Engineer: A tryptophan sits in a loop at this site on [Ribosomal protein bS18]-alanine N-acetyltransferase, and a 74-residue minibinder reaches it with its tail.

Target: MCWRALSPADLPVLESLEALCFSDPWTPAALAAALGEHTGLALGLPGGRFGLQAFALGRVVLDDAELHSIAVDPEERGQGLGRRLLRVFCEQARARGARHLFLEVRSENAVALGLYRSEGFVRLRELPDYYGPGQHGLAFVLPLDRPGAFS

Starting binder: MIIATYPFVLKDETVVQIILSFEDGKYHVKIVISKGGKVLKEIPLEPLDDEDEAKEAFKQVVFELADLRPKRKA

Folding the sequences together gives this model.
């Protein structure tokens, strides 16, 4: 339940978490742009060794929301923080007028795929070689109009 | 009047901005490419009369340019 909005002051912590969580972290410039962007939706769960144990970055434009990155500090995994933050992100996106939430994920990321499917995301399409040769992605959508509503 | 914008930043710090606006009784979608605060190029689409059609055109441009932005890893 305890979450906070992220700001440019959070850039150093996000750089640290990106490096810990991803083999292909976003550049500091890309993270800074996401934090400063007026359509942006950047959320975190306070706590842990950095003062932030999870973060989610995305945006809302018109009635579409996008989840660009979501991560949990490896030392804090196994406590449902990813699901909690995803639900908060959905709530905040809907509050901004979003009717759908889109994301892309590595096809090999079984944990994330399990989470998204259990939360009601529907697969839209395959993304061949999206993350590099032989490294495929999947695109998903979640309707946000109201609980249990699907298009 | 500006209805929506969709900015993103390329690796070389070029800024791409898709803009949906309403001017002179028509809806306009354009792509503005800038760097260092200077506009390098503007690429307007044909103006439209219908707002819903214009919103869909805006979304289609955002979709077509998705490969230029950093890869998402949700």

Analyst: That is the target's W26. All structures and outcomes here are computed, with nothing measured experimentally. Each step's substitutions are made in the binder, on the best design so far.

Engineer: Is the R72F variant a stronger or weaker binder than the starting design?

Analyst: Stronger, by prediction, so it carries forward. In the tail, R72 forms a salt bridge with the target's E66. F72 gives that up and lies against the target's E66, H68 and E104, keeping the backbone hydrogen bond to Y131. A broad ring seems to suit this surface.

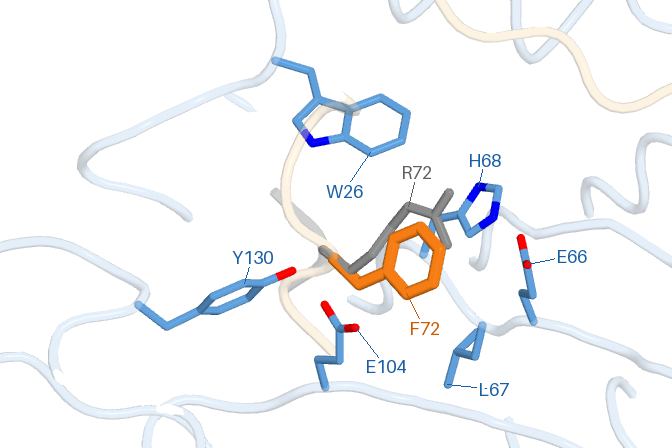
R72F near target E66, H68 and E104, with the old side chain gray, the new one orange and target residues blue. In every panel, a dashed line is a polar contact in that particular model; the discussion ignores those that don't recur across predictions.

Engineer: Is P7R+K59R+Q60E+K73R worse at binding than the best design so far?

Analyst: No, it's predicted to be better, and all four stay. R73 remains against the target's F22 and W26 but loses lysine's salt bridge to E18. In the helix, binder R59 pairs with target D64 but no longer D63. Strand residue R7 leaves the target's E37, and binder E60 makes no lasting contact. New hydrogen bonds, from binder Y6 to target R59 and from F72's backbone to target E104, may help, but no substitution can be credited alone.

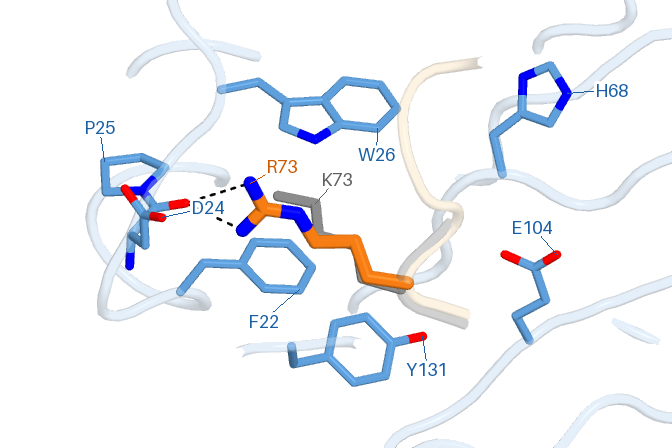
K73R near target F22, W26 and H68.

Engineer: Explain what K71G+F72Y+R73T does to binding.

Analyst: It greatly impairs predicted binding, and the binder has no reliable placement. Glycine removes the side chain touching the target's Y130, and threonine has little reach toward F22 and W26. Either could matter, as could the new hydroxyl at 72.

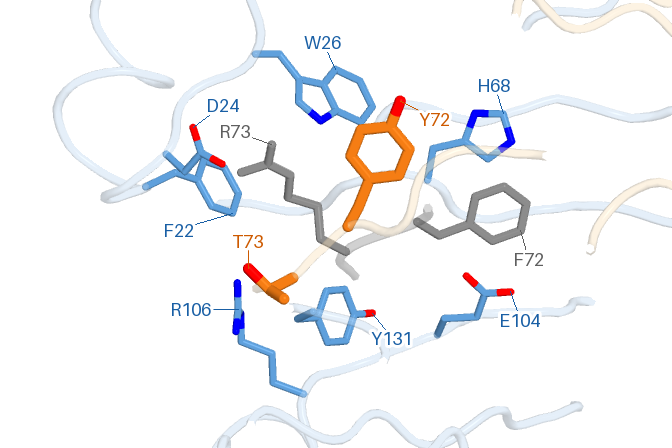
F72Y and R73T overlaid on the earlier pose, near target F22, W26 and H68.

Engineer: Is I3R+K55V+F72T+R73M stronger or weaker?

Analyst: Far weaker in the prediction, with an uncertain pose. The tail loses its ring and a positive charge, while the helix changes where it meets the target's L62. I3 only grazes that leucine. The effects can't be separated.

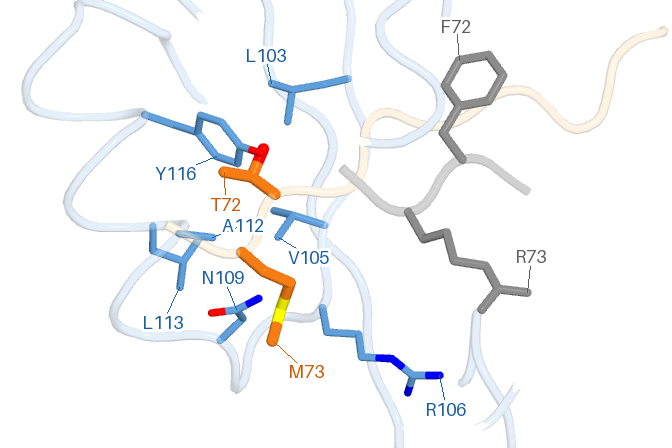
R73M and F72T overlaid on the earlier pose, near target L103, V105 and Y116.

Engineer: Does K55Q bind worse than the best design so far?

Analyst: Yes, it's predicted to be far worse. Glutamine still touches the target's L62, and only F72's distant backbone bond to target E104 disappears. The contacts explain little, though losing a positive charge near the target's acidic D63 could matter.

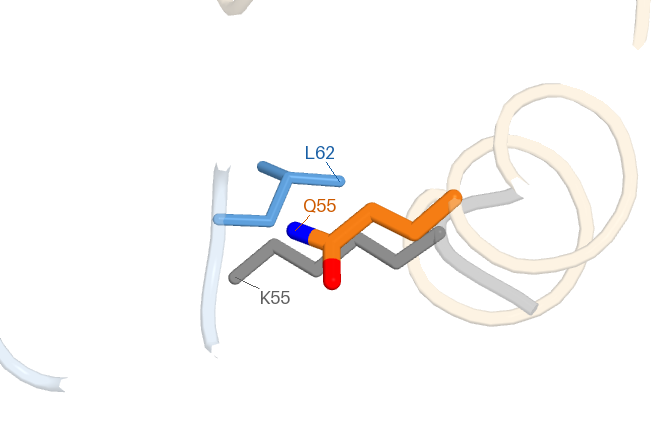
K55Q beside target L62.

Engineer: What does H28R+I43E+F72R+R73H do to binding?

Analyst: It sharply impairs modelled binding. R72 forms salt bridges with the target's E66 and E104 but sits near its like-charged R59. H73 hydrogen-bonds to the target's E18 and S69, while the binder's strand positions 28 and 43 stay out of contact. Extra polar contacts need not help, perhaps because burying those groups strips away their water.

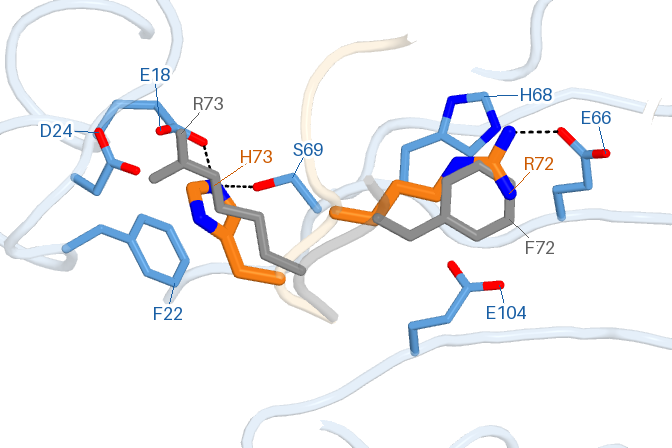
R73H and F72R near target E18, E66, S69 and E104.

Engineer: Is L20Y+K71M+F72I+R73D a stronger or weaker binder?

Analyst: Much weaker, as computed, and its position is unresolved. L20 only brushes the target's L62. The tail loses its ring and two positive charges and gains an acid, plausibly a poor match for a site rich in glutamates.

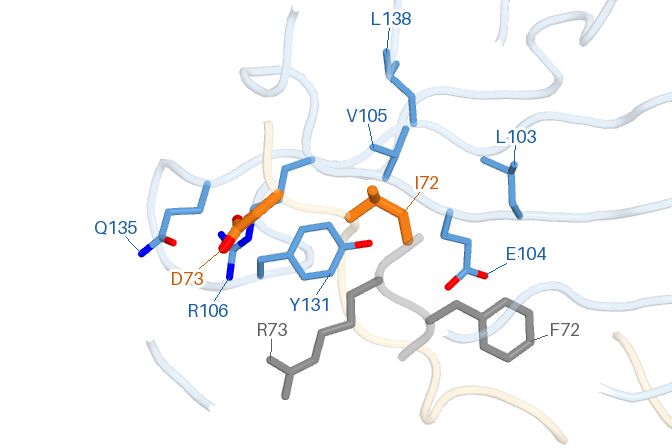
R73D and F72I overlaid on the earlier pose, near target E104, R106 and Y131.

Engineer: Is T5V+K55R+A66I worse than the best design so far?

Analyst: Yes, predicted binding is worse. Strand position 5 still only skims the target's V61, and R55 meets its L62 as lysine does. In the helix, I66 gains faint contact with the target's E104, R125 and Y130. None of this explains the decline.

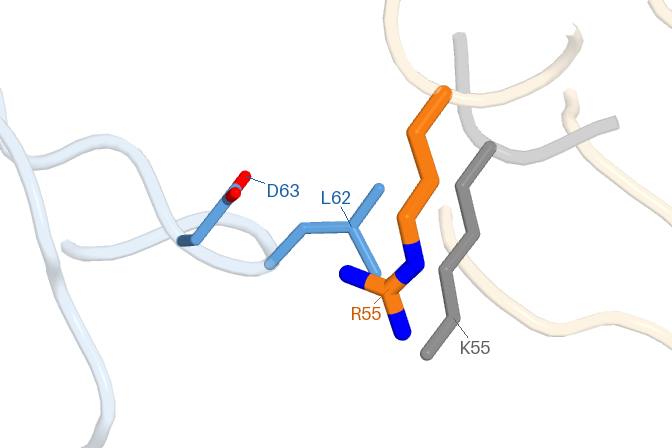
K55R near target L62 and D63.

Engineer: Explain the effect of T5F+K71R+A74Y.

Analyst: It strongly impairs predicted binding, leaving no dependable pose. The terminal A74 nestles among the target's L67, L103 and Y116, where tyrosine may not fit. The changes near the target's V61 and Y130 could also contribute.

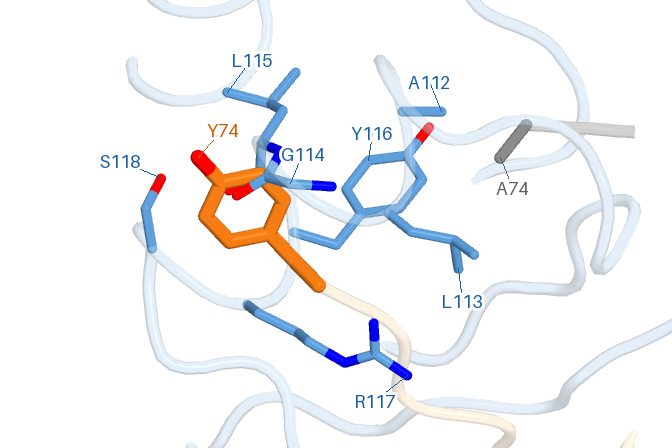
A74Y overlaid on the earlier pose, near target A112 and Y116.

Engineer: Does T5V+F58T+K71I come out stronger or weaker?

Analyst: Far weaker by prediction, with no trustworthy placement. The helix's F58 covers the target's V61 and L62, a greasy patch that threonine would probably cover poorly. Isoleucine also lacks the amine with which K71 can bond to target Y130's backbone. Neither loss is isolated.

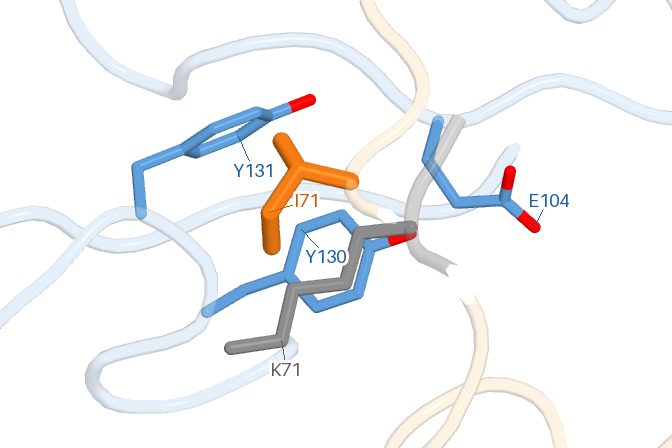
K71I near target Y130 and Y131.

Engineer: Is A66I alone worse at binding?

Analyst: Yes, the prediction is worse. Alanine has no lasting target contact, and isoleucine merely grazes the target's R125. Here the added bulk seems to find little to rest against.

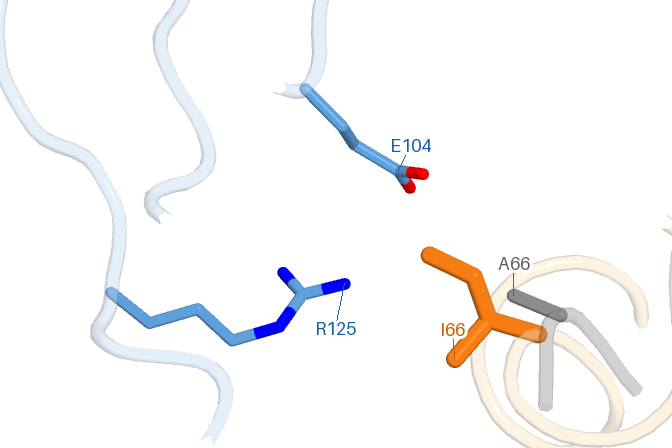
A66I near target E104 and R125.

Engineer: What does A4I+R59N+R73A do?

Analyst: It severely impairs computed binding, and the pose is unclear. It enlarges a strand residue against the target's L62, removes the charge paired with its D64, and trims the side chain lying on its F22 and W26. Any of these could be costly.

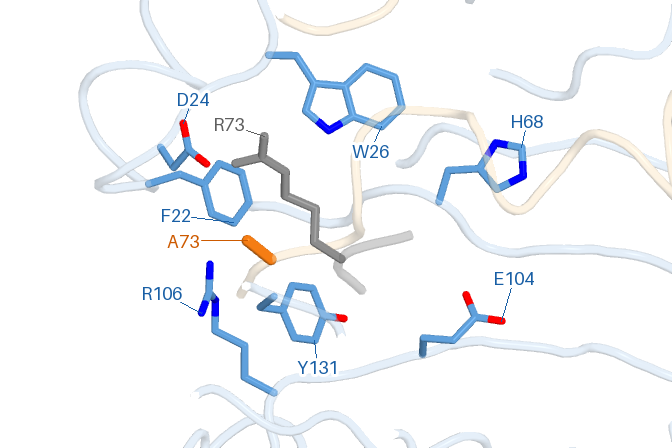
R73A near target F22 and W26.

Engineer: Is Y6Q+K71Y+F72L+A74F stronger or weaker than the best design so far?

Analyst: It's expected to be much weaker, and can't be placed reliably. Binder Y6 touches the target's V61 and hydrogen-bonds to its R59 and E66, a dual role glutamine may not fill. Three tail contacts change too, so the cause stays open.

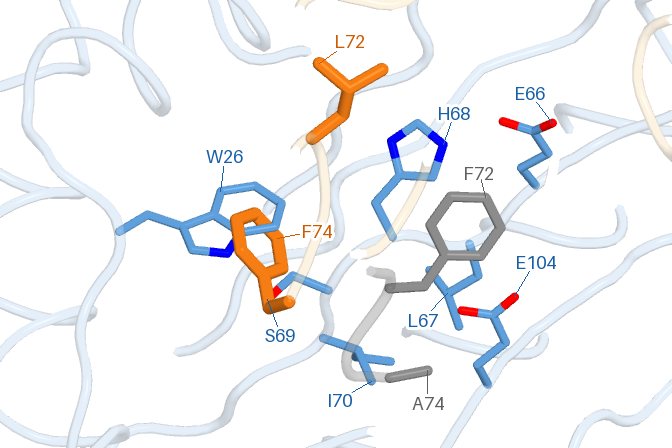
A74F and F72L overlaid on the earlier pose, near target W26, L67 and H68.

Engineer: Is K55R+V62Q+A66I worse at binding?

Analyst: No, it's predicted to be better, and becomes the best design so far. R55 keeps the target's L62 and adds a salt bridge to D63. I66 now settles against the target's E104, L127 and Y130, while binder Q62 only brushes target E66. In the tail, R69 hydrogen-bonds to target Y130, and F72 shifts from the target's E66 and E104 toward W26. Since A66I fares worse alone and with T5V+K55R, the gain seems to depend on the combination, perhaps through a reseated helix.

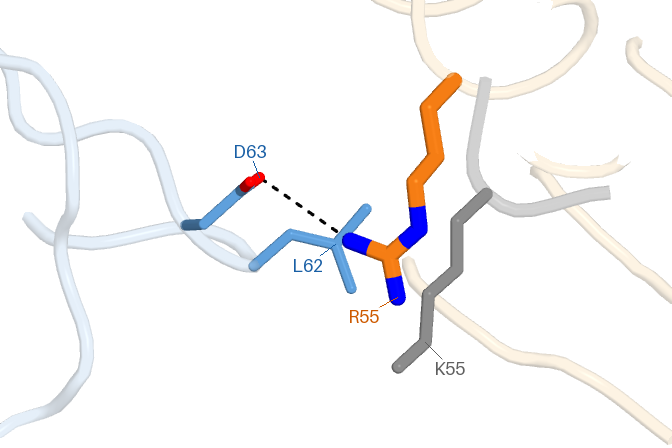
K55R beside target L62 and D63.

Engineer: Explain what A74L does to binding.

Analyst: It impairs predicted binding. Leucine touches more of the target, including H68, S69 and I70, but loses alanine's backbone hydrogen bonds to the target's E104 and Y116. Binder F72 also loses its bond to target Y131. The larger side chain probably displaces the tail's backbone.

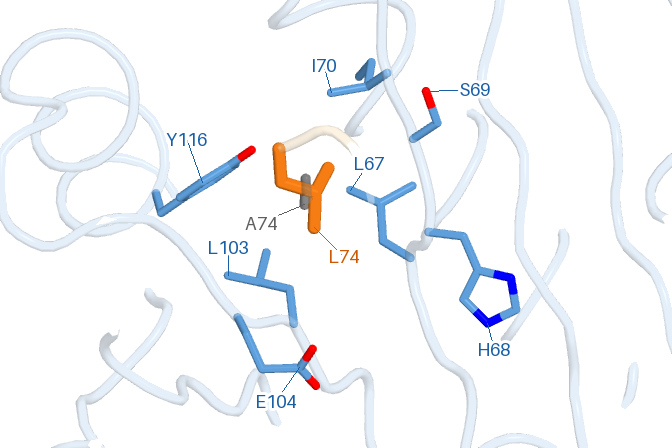
A74L among target L67, I70, L103 and Y116.

Engineer: Is R55M+R59I+F63E a stronger or weaker binder?

Analyst: Far weaker in the model, without a credible pose. The helix loses the charges that pair with the target's D63 and D64, and an acid replaces the ring resting on its R125 and L127. Both kinds of loss could contribute.

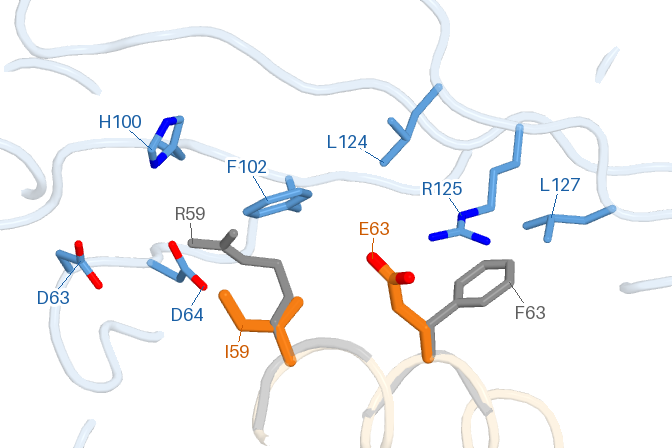
R59I and F63E overlaid on the earlier pose, near target D64, F102, R125 and L127.

Engineer: Is A4I+E60S+F72L worse than the best design so far?

Analyst: Yes, predicted to be far worse, with its placement in doubt. E60 scarcely reaches the target's R125. Likelier causes are crowding at the target's L62 and losing the ring against its W26 and H68, though neither is tested alone.

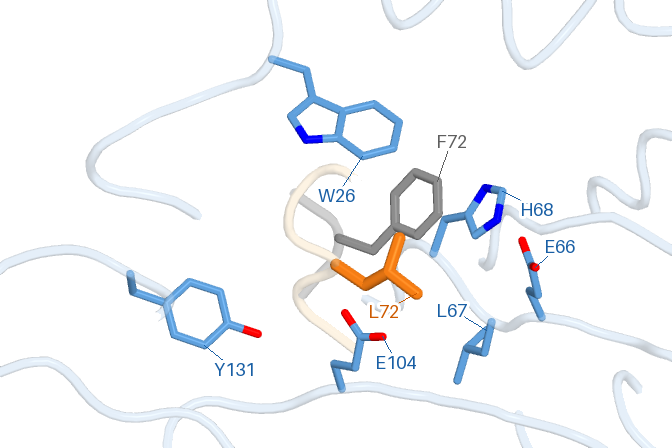
F72L near target W26 and H68.

Engineer: Which design is best overall?

Analyst: The one carrying R72F, P7R+K59R+Q60E+K73R and K55R+V62Q+A66I. Its predicted binding is far better than the starting design's, and its interface is modelled with confidence.

Final binder: MIIATYRFVLKDETVVQIILSFEDGKYHVKIVISKGGKVLKEIPLEPLDDEDEAREAFREVQFELIDLRPKFRA

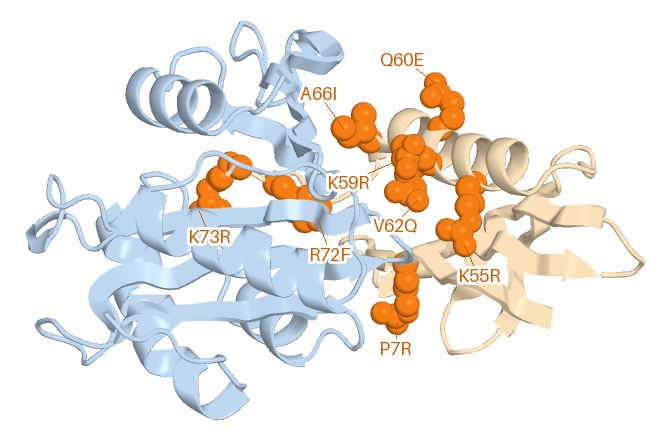
The final complex, with the target pale blue, the binder pale orange and side chains that differ from the start as orange spheres.

Engineer: What does this target want from a binder?

Analyst: The predictions favor a tail with phenylalanine at 72 against the target's W26 and H68, arginine at 73 by its E18, F22 and W26, and a small residue at 74 that lets the backbone bond to its E104 and Y116. Binder R69 and K71 engage the target's Y130.

On the helix, they favor positive charges at 55 and 59 facing the target's D63 and D64. Binder A4, Y6 and F58 cover the target's V61 and L62, while F63 and I66 cover its L127, although I66 is favored only alongside R55 and Q62.

Single substitutions argue against enlarging 74, neutralizing 55 or returning to arginine at 72. Shortening 73 or removing the interface's other aromatic rings also looks unfavorable, but that evidence comes only from combined changes.